# Substitutions in a minibinder against a Filomicrobium protein

The target is the beta-lactamase hydrolase-like protein phosphatase-like domain-containing protein from Filomicrobium.

Target sequence: MQTVTHLTPDFAVAGELSDADFEEAAASGFKAIINNRPDGEAPGQPTAASQKAIAEKHGLQYVHIPVNQANIFSDSVVGAMADTLAKLDGPILAHCKSGMRSAIVWAAASARTRPVAEVEKILSQGPFDLSFLHDELEQQAAHAAGTETA

Starting minibinder sequence: SKGLTPLERERLKLIKYFDQKKKETNASIKKVKKYPLKEFIKARKKMNKSFDRLKEAVEKSVLLKENKNFYEDFFDFAGNILKRILERKKAAQ

Predicted starting complex, target first:
């Protein structure tokens, strides 16, 4: 299986998963998969529907939340991620091409309920230099505050 | 050149790919035709440091496929984030 980066005890990210990787993920104790990769990004890319079927054969819950540069910080995508993180049994493995989009959308969703500094500390302990996200995480935190007051 | 291992050849290709994508990202931001605000300049510097760190990881790593995938995702989102910062600063004026 590709390198798995554990952001928290209940949430990890990885790059592309092969069909065999779902069996290994289940054996490693993951309970759910989030696919953040839109279908059709690369030739020969397995569809989310085909991978869902494989993941479910191994007892994994599977959710597709496609993320690209246009929608990654939208309320619909970040909200869907936040809702999914609250509903799925952990440990959760999220994947995209590299794991970076999954880490970014996790951070955006988490900034709605956690202090931005806590989210940034978690990210800094991983292999990704995502320090350029600061202003965006502050926007997500401000959005949550505005939503509560509206 | 003929003496390069497959790993060394892939490393060189990836370094060239990173340099080209960094150049393209900085050029696309410049085309916005706006005088950068101080906070935008700081964010751009952080983005460029992140490019340089990924390049260093490629230079030191045997996990080249993972580094290439990180760069491709990084390009898609780092440039977008800088454009979002610029648009927020414009709206605040």
């Amino acid at each position: 299986m590709q390198t798995v980066t554990h952001l928290t005890p209940d949430f990890a990210v990885a790059g592309e998963l092969s069909d065999a990787d779902f069996e290994e993920a289940a054996a490693s104790g993951f309970k759910a998969i989030i696919n953040n990769r839109p279908d059709g990004e690369a030739p020969g890319q397995p569809t989310a529907a085909s991978q869902k079927a494989i993941a479910e054969k191994h007892g994994l819950q599977y959710v597709h939340i496609p993320v690209n540069q246009a929608n990654i910080f939208s309320d619909s995508v970040v909200g869907a991620m936040a809702d999914t993180l609250a509903k799925l049994d952990g440990p959760i493995l999220a994947h995209c091409k590299s794991g970076m989009r999954s880490a970014i959308v996790w951070a955006a969703a988490s900034a709605r309920t956690r202090p931005v500094a806590e989210v940034e500390k978690i990210l800094s302990q991983g292999p990704f230099d995502l320090s350029f996200l600061h202003d965006e995480l502050e926007q997500q935190a401000a959005h949550a505050a505005g939503t509560e007051t509206a | 050149s003929k003496g390069l291992t497959p790993l060394e050849r892939e490393r060189l290709k990836l370094i060239k790919y990173f340099d080209q994508k960094k150049k393209e990202t900085n050029a696309s931001i410049k085309k916005v035709k706006k005088y950068p605000l101080k906070e935008f300049i700081k964010a751009r510097k952080k983005m460029n440091k992140s490019f340089d760190r990924l390049k260093e990881a490629v230079e030191k790593s045997v996990l080249l496929k993972e580094n290439k995938n990180f760069y491709e995702d990084f390009f898609d989102f780092a440039g977008n984030i800088l454009k979002r910062i610029l648009e927020r600063k414009k709206a605040a004026q």

All structures and binding effects here are computed, and experiments might show something different.

## Round 1: N69Y

Is N69Y positive, negative or null for predicted affinity?

Null, most likely, so the starting design stays. Asn69, in the binder's third helix, hydrogen-bonds to the backbone of target Lys97 and rests against both Lys97 and Ser98. The variant with the bulkier tyrosine cannot be placed reliably on the target, so contacts cannot explain why it fares about the same.

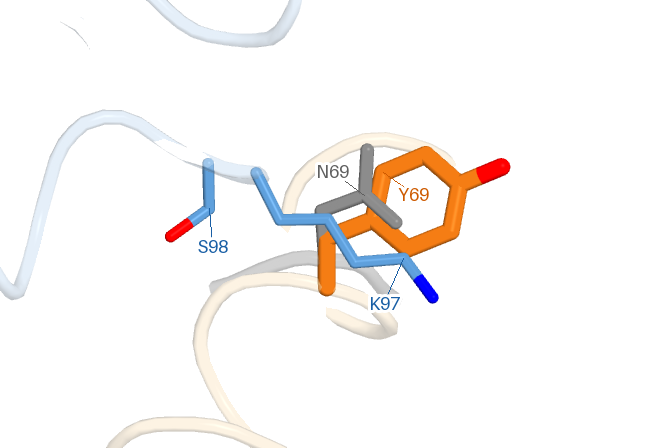
N69Y is shown with the old side chain in gray, the new one in orange, and target Lys97 and Ser98 in blue. Here and below, any dashes link polar atoms that lie close in one sampled model; the description keeps to bonds found in a majority of the models.

## Round 2: R84I

Plainly put, does R84I help or harm binding?

Neither, really, according to the prediction, and it is not kept. Arg84 in helix 3 lies against target Phe73 and forms a salt bridge with target Glu136. Isoleucine gives up the charge pair but touches target Gln69 as well as Phe73. Nearby contacts shift too, with binder Ile85 moving from target Asp135 to Phe73. Added nonpolar contact may make up for the lost bridge.

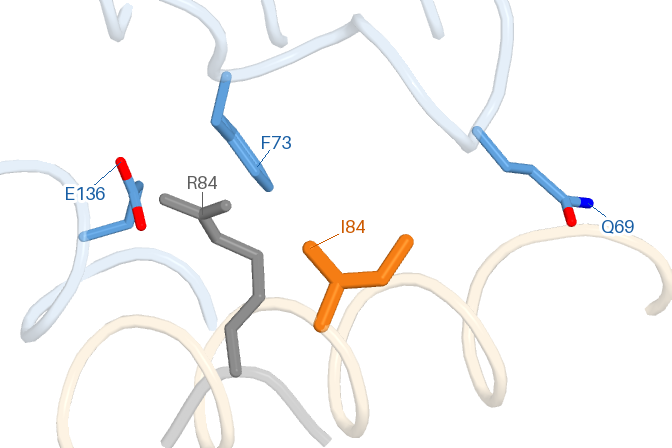
R84I is shown with target Gln69, Phe73 and Glu136.

## Round 3: F74P

If we introduce F74P, should we expect the binder to improve?

No, expect a decline, so Phe74 stays. Its ring reaches from helix 3 to the target's Met100 and Phe132, both hydrophobic. The variant's position on the target is uncertain, but proline removes that ring and lacks the backbone NH that a helix uses for hydrogen bonding. Either loss could account for the result.

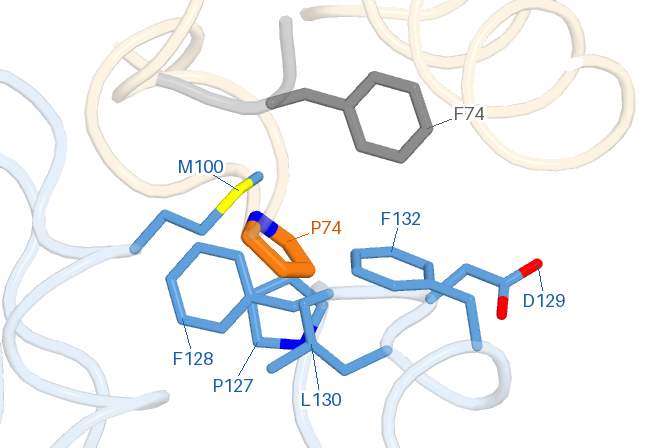
The F74P variant is laid onto the earlier design's pose, near target residues including Met100, Phe128 and Phe132.

## Round 4: S50R

How is binding affected by S50R?

Negatively, the prediction says, and the substitution is dropped. Ser50 in helix 2 makes a hydrogen bond to target Asp129. Arginine might seem a natural partner for an aspartate, but it is much longer than serine and may not fit here. That remains a guess, because the modelled complex is unreliable for this variant.

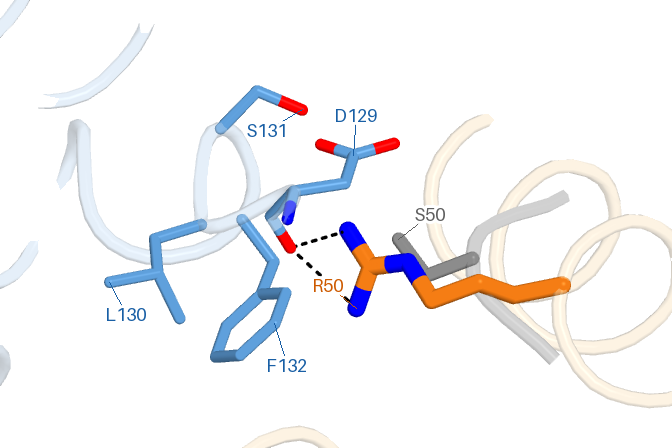
S50R is shown with target Asp129, Leu130, Ser131 and Phe132.

## Round 5: D73E

Would D73E rate as positive, negative or null for affinity?

Most likely null, as computed, and Asp73 remains. This helix 3 residue hydrogen-bonds to the backbone and side chain of target Ser98, touches Met100 and pairs with the charge of Arg101. Glutamate preserves these interactions, though it sits less snugly against Ser98. The same acidic group on a longer arm apparently does much the same job.

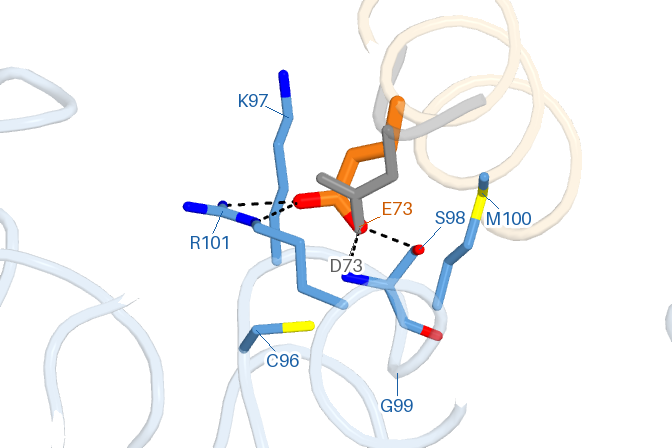
D73E is shown with the target stretch from Cys96 to Arg101.

## Round 6: N80T

Does N80T help the binder or harm it?

Neither is predicted, and the starting design is still the best design so far. Asn80 in helix 3 only grazes target Gln69 and Phe73, and threonine just brushes Gln69. Exchanging small polar residues probably matters little where there is so little contact.

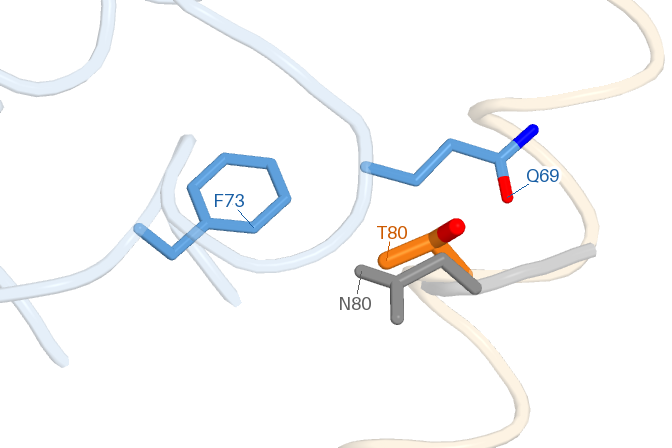
N80T is shown with target Gln69 and Phe73.

## Round 7: K46V

Should we expect an improvement from K46V?

No, expect no meaningful change, and it is not carried forward. Lys46 in helix 2 has only a glancing contact with target Ser131, and valine has no consistent contact with the target. The lysine seems to contribute little that could be lost.

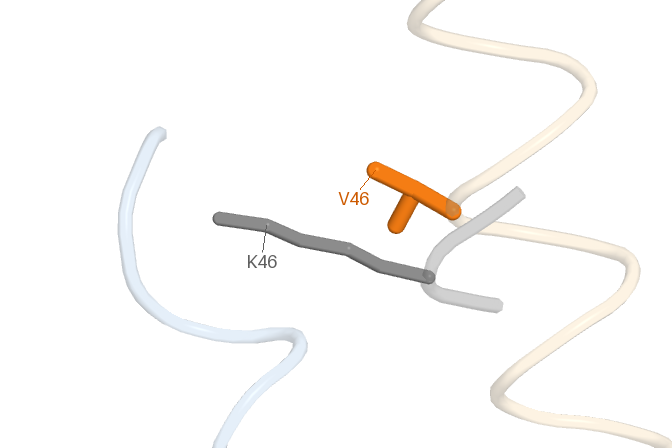
K46V is shown with the old binder laid onto the new pose and no target residue close enough to draw.

## Round 8: F77G

What does F77G do to binding?

It weakens predicted binding, so it is rejected. Phe77 in helix 3 nestles among target Asn68, Gln69, Ile72 and Arg101. Glycine has no side chain to fill that space, and its flexibility tends to destabilize helices. Both are plausible causes, though the variant has no dependable modelled position to check them against.

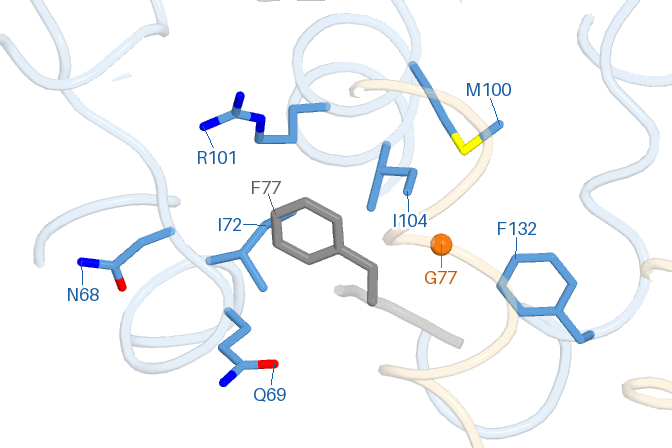
The F77G variant is laid onto the earlier design's pose, near target residues including Asn68, Gln69, Ile72 and Arg101.

## Round 9: D76S

For affinity, is D76S positive, negative or null?

The prediction is null, so Asp76 stays. In helix 3, it skims target Gln69. With serine, a backbone hydrogen bond to Gln69 appears, but binder Asp73 loses its close fit against target Ser98 and its bond to that residue's backbone. The gain and the losses may cancel.

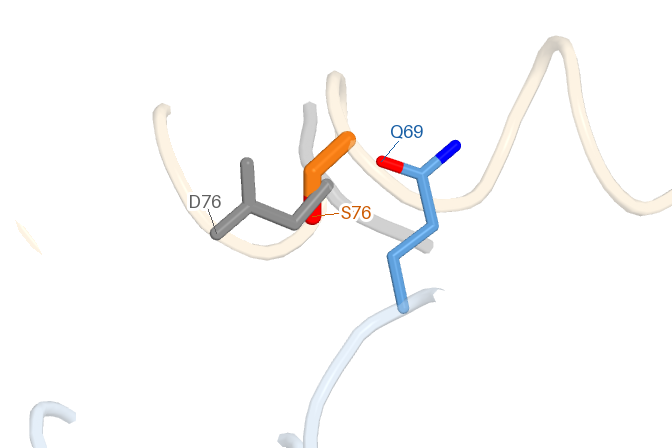
D76S is shown with target Gln69.

## Round 10: Y35L

In plain terms, does Y35L help or harm binding?

It helps, by a large predicted margin, and this variant becomes the best design so far. Position 35 lies in a binder loop, where neither tyrosine nor leucine keeps contact with the target.

The differences appear elsewhere. Lys22 in helix 1 gains a hydrogen bond to the backbone of target Pro127 and settles against target Asp129, while binder Asp19 brings a like charge close to that aspartate. Arg53 in helix 2 loses its contact and salt bridge with Asp129, and binder Asp73 loses its bond to the target's Ser98 backbone. Leucine may change how the helices sit, bringing helix 1 to the target in place of helix 2, but the contacts do not reveal how.

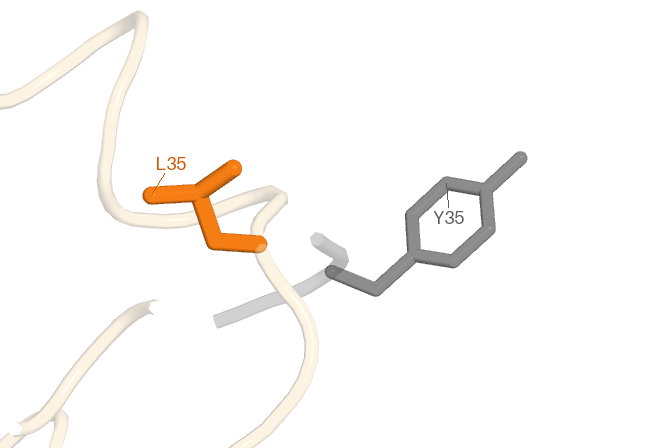
Y35L is shown with the old binder laid onto the new pose and no target residue near enough to draw.

## Round 11: F77Q

If we add F77Q to the Leu35 design, should the binder improve?

Yes, improvement is expected, and the best design so far now carries both substitutions. In the Leu35 design, Phe77 lies against target Ile72, Ile104 and Phe132, a largely different set of neighbors from before. Glutamine keeps only Ile104, while binder Asp73 regains its fit against target Ser98.

The contacts do not readily explain the gain. Unlike glycine, glutamine suits a helix and still fills some space, and it may let nearby residues settle better than the rigid ring does. The comparison is imperfect, since the glycine variant lacks Leu35.

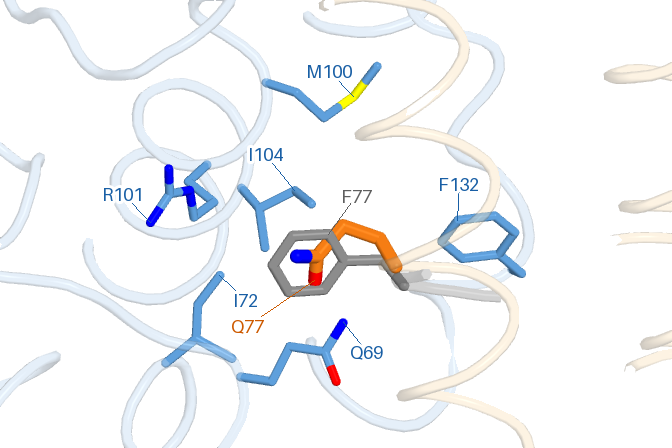
F77Q is shown with target residues including Ile72, Ile104 and Phe132.

## Round 12: K23R

How does binding respond to K23R?

It hardly does, as modelled, and Lys23 stays. This helix 1 lysine forms a salt bridge with target Asp129, whereas arginine keeps the charge but scarcely reaches that residue. The bridge seems dispensable, perhaps because binder Lys22 also sits against Asp129.

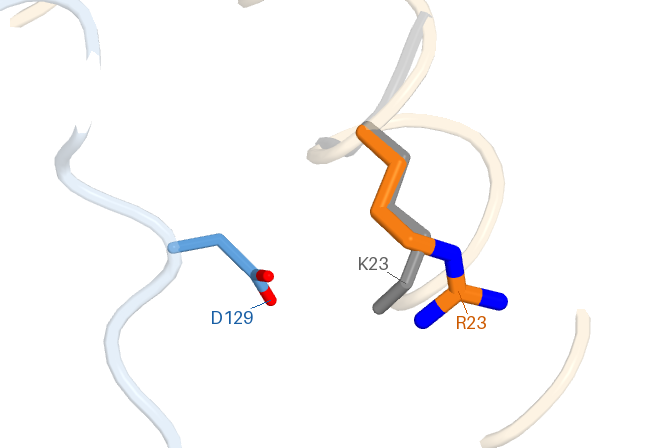
K23R is shown with target Asp129.

## Round 13: E72Q

Does E72Q count as positive, negative or null for predicted affinity?

Null, most likely, and it is set aside. Glu72 in helix 3 makes a salt bridge with target Lys97, and neutral glutamine has no lasting contact with the target. Charge pairs exposed to water often contribute little, which may be the case here.

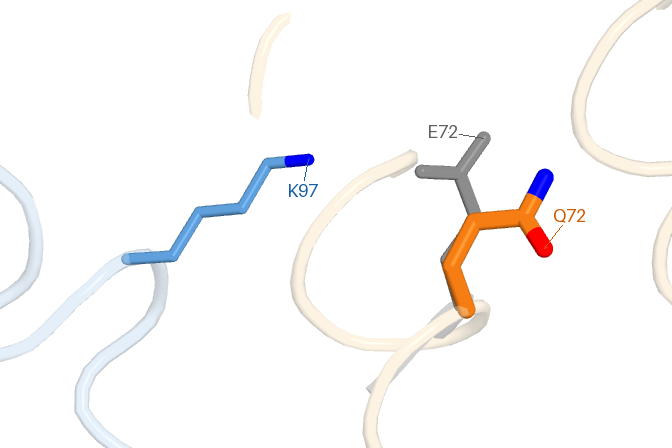
E72Q is shown with target Lys97.

## Round 14: E66Q

Is E66Q a help or a harm to binding?

Neither, by the prediction, so Glu66 remains. This helix 3 residue hydrogen-bonds to target Thr3 in the starting design, but in the best design so far it merely brushes target Gln2. Glutamine does the same, suggesting that charge matters little at this fringe.

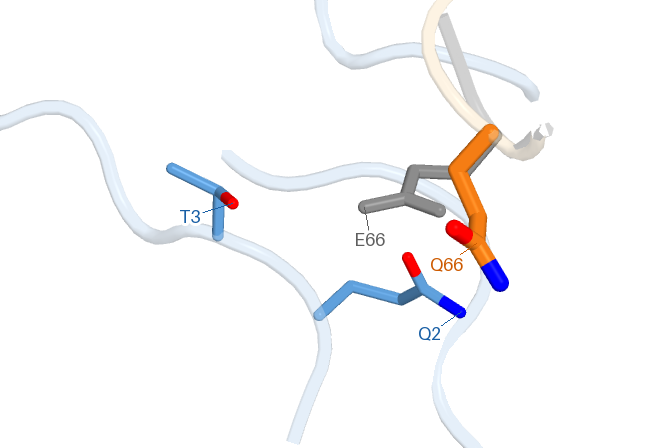
E66Q is shown with target Gln2 and Thr3.

## Round 15: F70L

Would we expect a better binder with F70L?

No, expect about the same, and Phe70 is retained. From helix 3, both phenylalanine and leucine press against target Met100, Pro127 and Phe128, so a nonaromatic hydrophobic side chain appears sufficient. Elsewhere, binder Asp73 gains a salt bridge with target Lys97, and binder Lys23 loses its bridge with target Asp129.

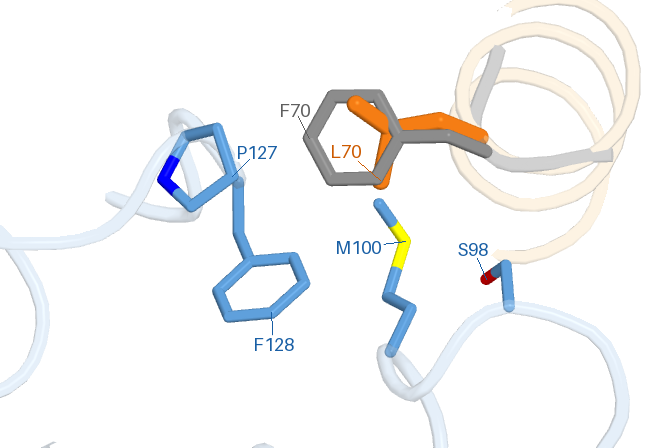
F70L is shown with target Ser98, Met100, Pro127 and Phe128.

## Round 16: I29R

How is binding affected by I29R?

Negatively, with a large predicted decline, so Ile29 stays. This helix 1 residue rests on target Phe132. Arginine still reaches the ring, but binder Asn26 loses its hydrogen bonds to the backbone of target Ser131 and Phe132, and binder Lys23 loses its bridge to Asp129.

The long, charged side chain probably unseats helix 1. Because the Lys23 bridge disappears with little effect in rounds 12 and 15, the Asn26 bonds are the likelier costly loss.

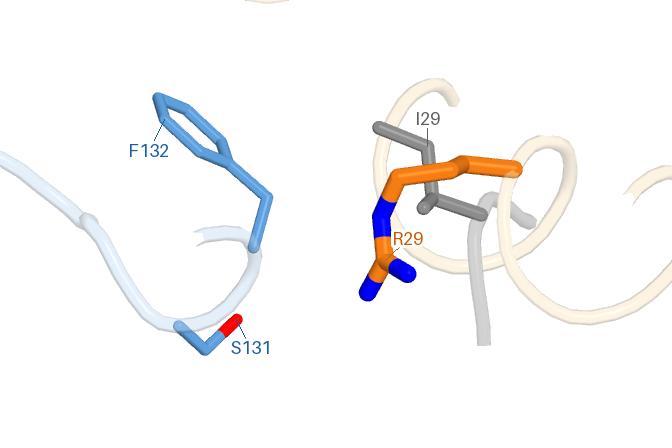
I29R is shown with target Ser131 and Phe132.

## Round 17: E72K

Should E72K be rated positive, negative or null for affinity?

Null is the prediction, and the best design so far is unchanged. Lysine replaces the salt bridge from helix 3 to target Lys97 with two positive charges close together. Taken with E72Q, this suggests that charge at binder position 72 matters little, perhaps because water screens it.

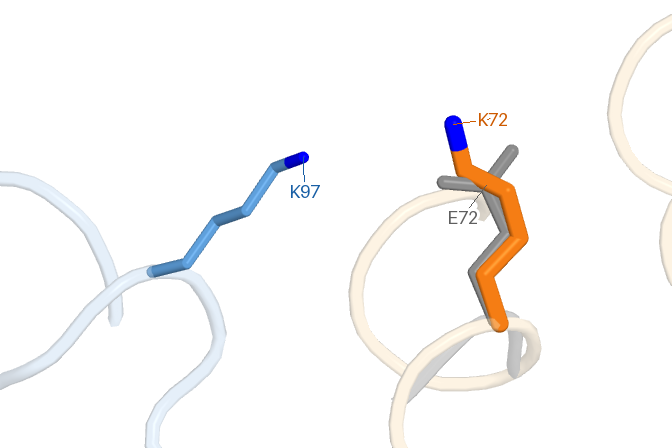
E72K is shown with target Lys97.

## Which design comes out best?

The overall best carries Y35L and F77Q. It is predicted to bind far better than the starting design, and its interface is modelled with confidence.

Final sequence: SKGLTPLERERLKLIKYFDQKKKETNASIKKVKKLPLKEFIKARKKMNKSFDRLKEAVEKSVLLKENKNFYEDFFDQAGNILKRILERKKAAQ

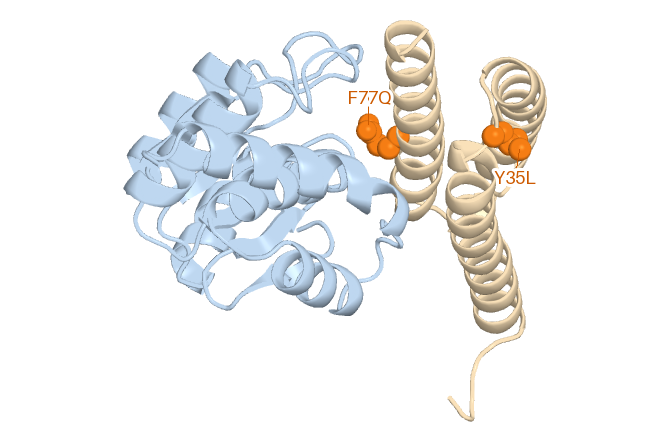
The whole final complex is shown with the target in pale blue, the binder in pale orange, and the side chains changed by Y35L and F77Q as orange spheres.

## What does this target want from a binder?

The predictions favor a binder that presents helices 1 and 3 and covers the target's Met100 and Phe132 with hydrophobic side chains. Binder Phe74 spans both, Ile29 and Ala78 meet Phe132, and position 70 covers Met100, Pro127 and Phe128 with either phenylalanine or leucine. Binder Ile81 and Arg84 extend the interface to target Phe73 and Glu136.

Around this core, the favored design hydrogen-bonds to the target's backbone. Binder Lys22 reaches Pro127, Asn26 holds Asp129, Ser131 and Phe132, and an acidic residue at 73 engages Ser98. Lys22 and Asn26 are never substituted, so their value is inferred. The predictions also prefer leucine to tyrosine at loop position 35, away from the target, and with that in place, glutamine to phenylalanine at 77.

They offer little reward for adjusting the salt bridges at binder positions 23, 72 and 84, or the marginal contacts at 46 and 66. They disfavor proline at 74, glycine at 77 and arginine at 50 in the starting design, and strongly disfavor arginine at 29 once helix 1 lies against the target.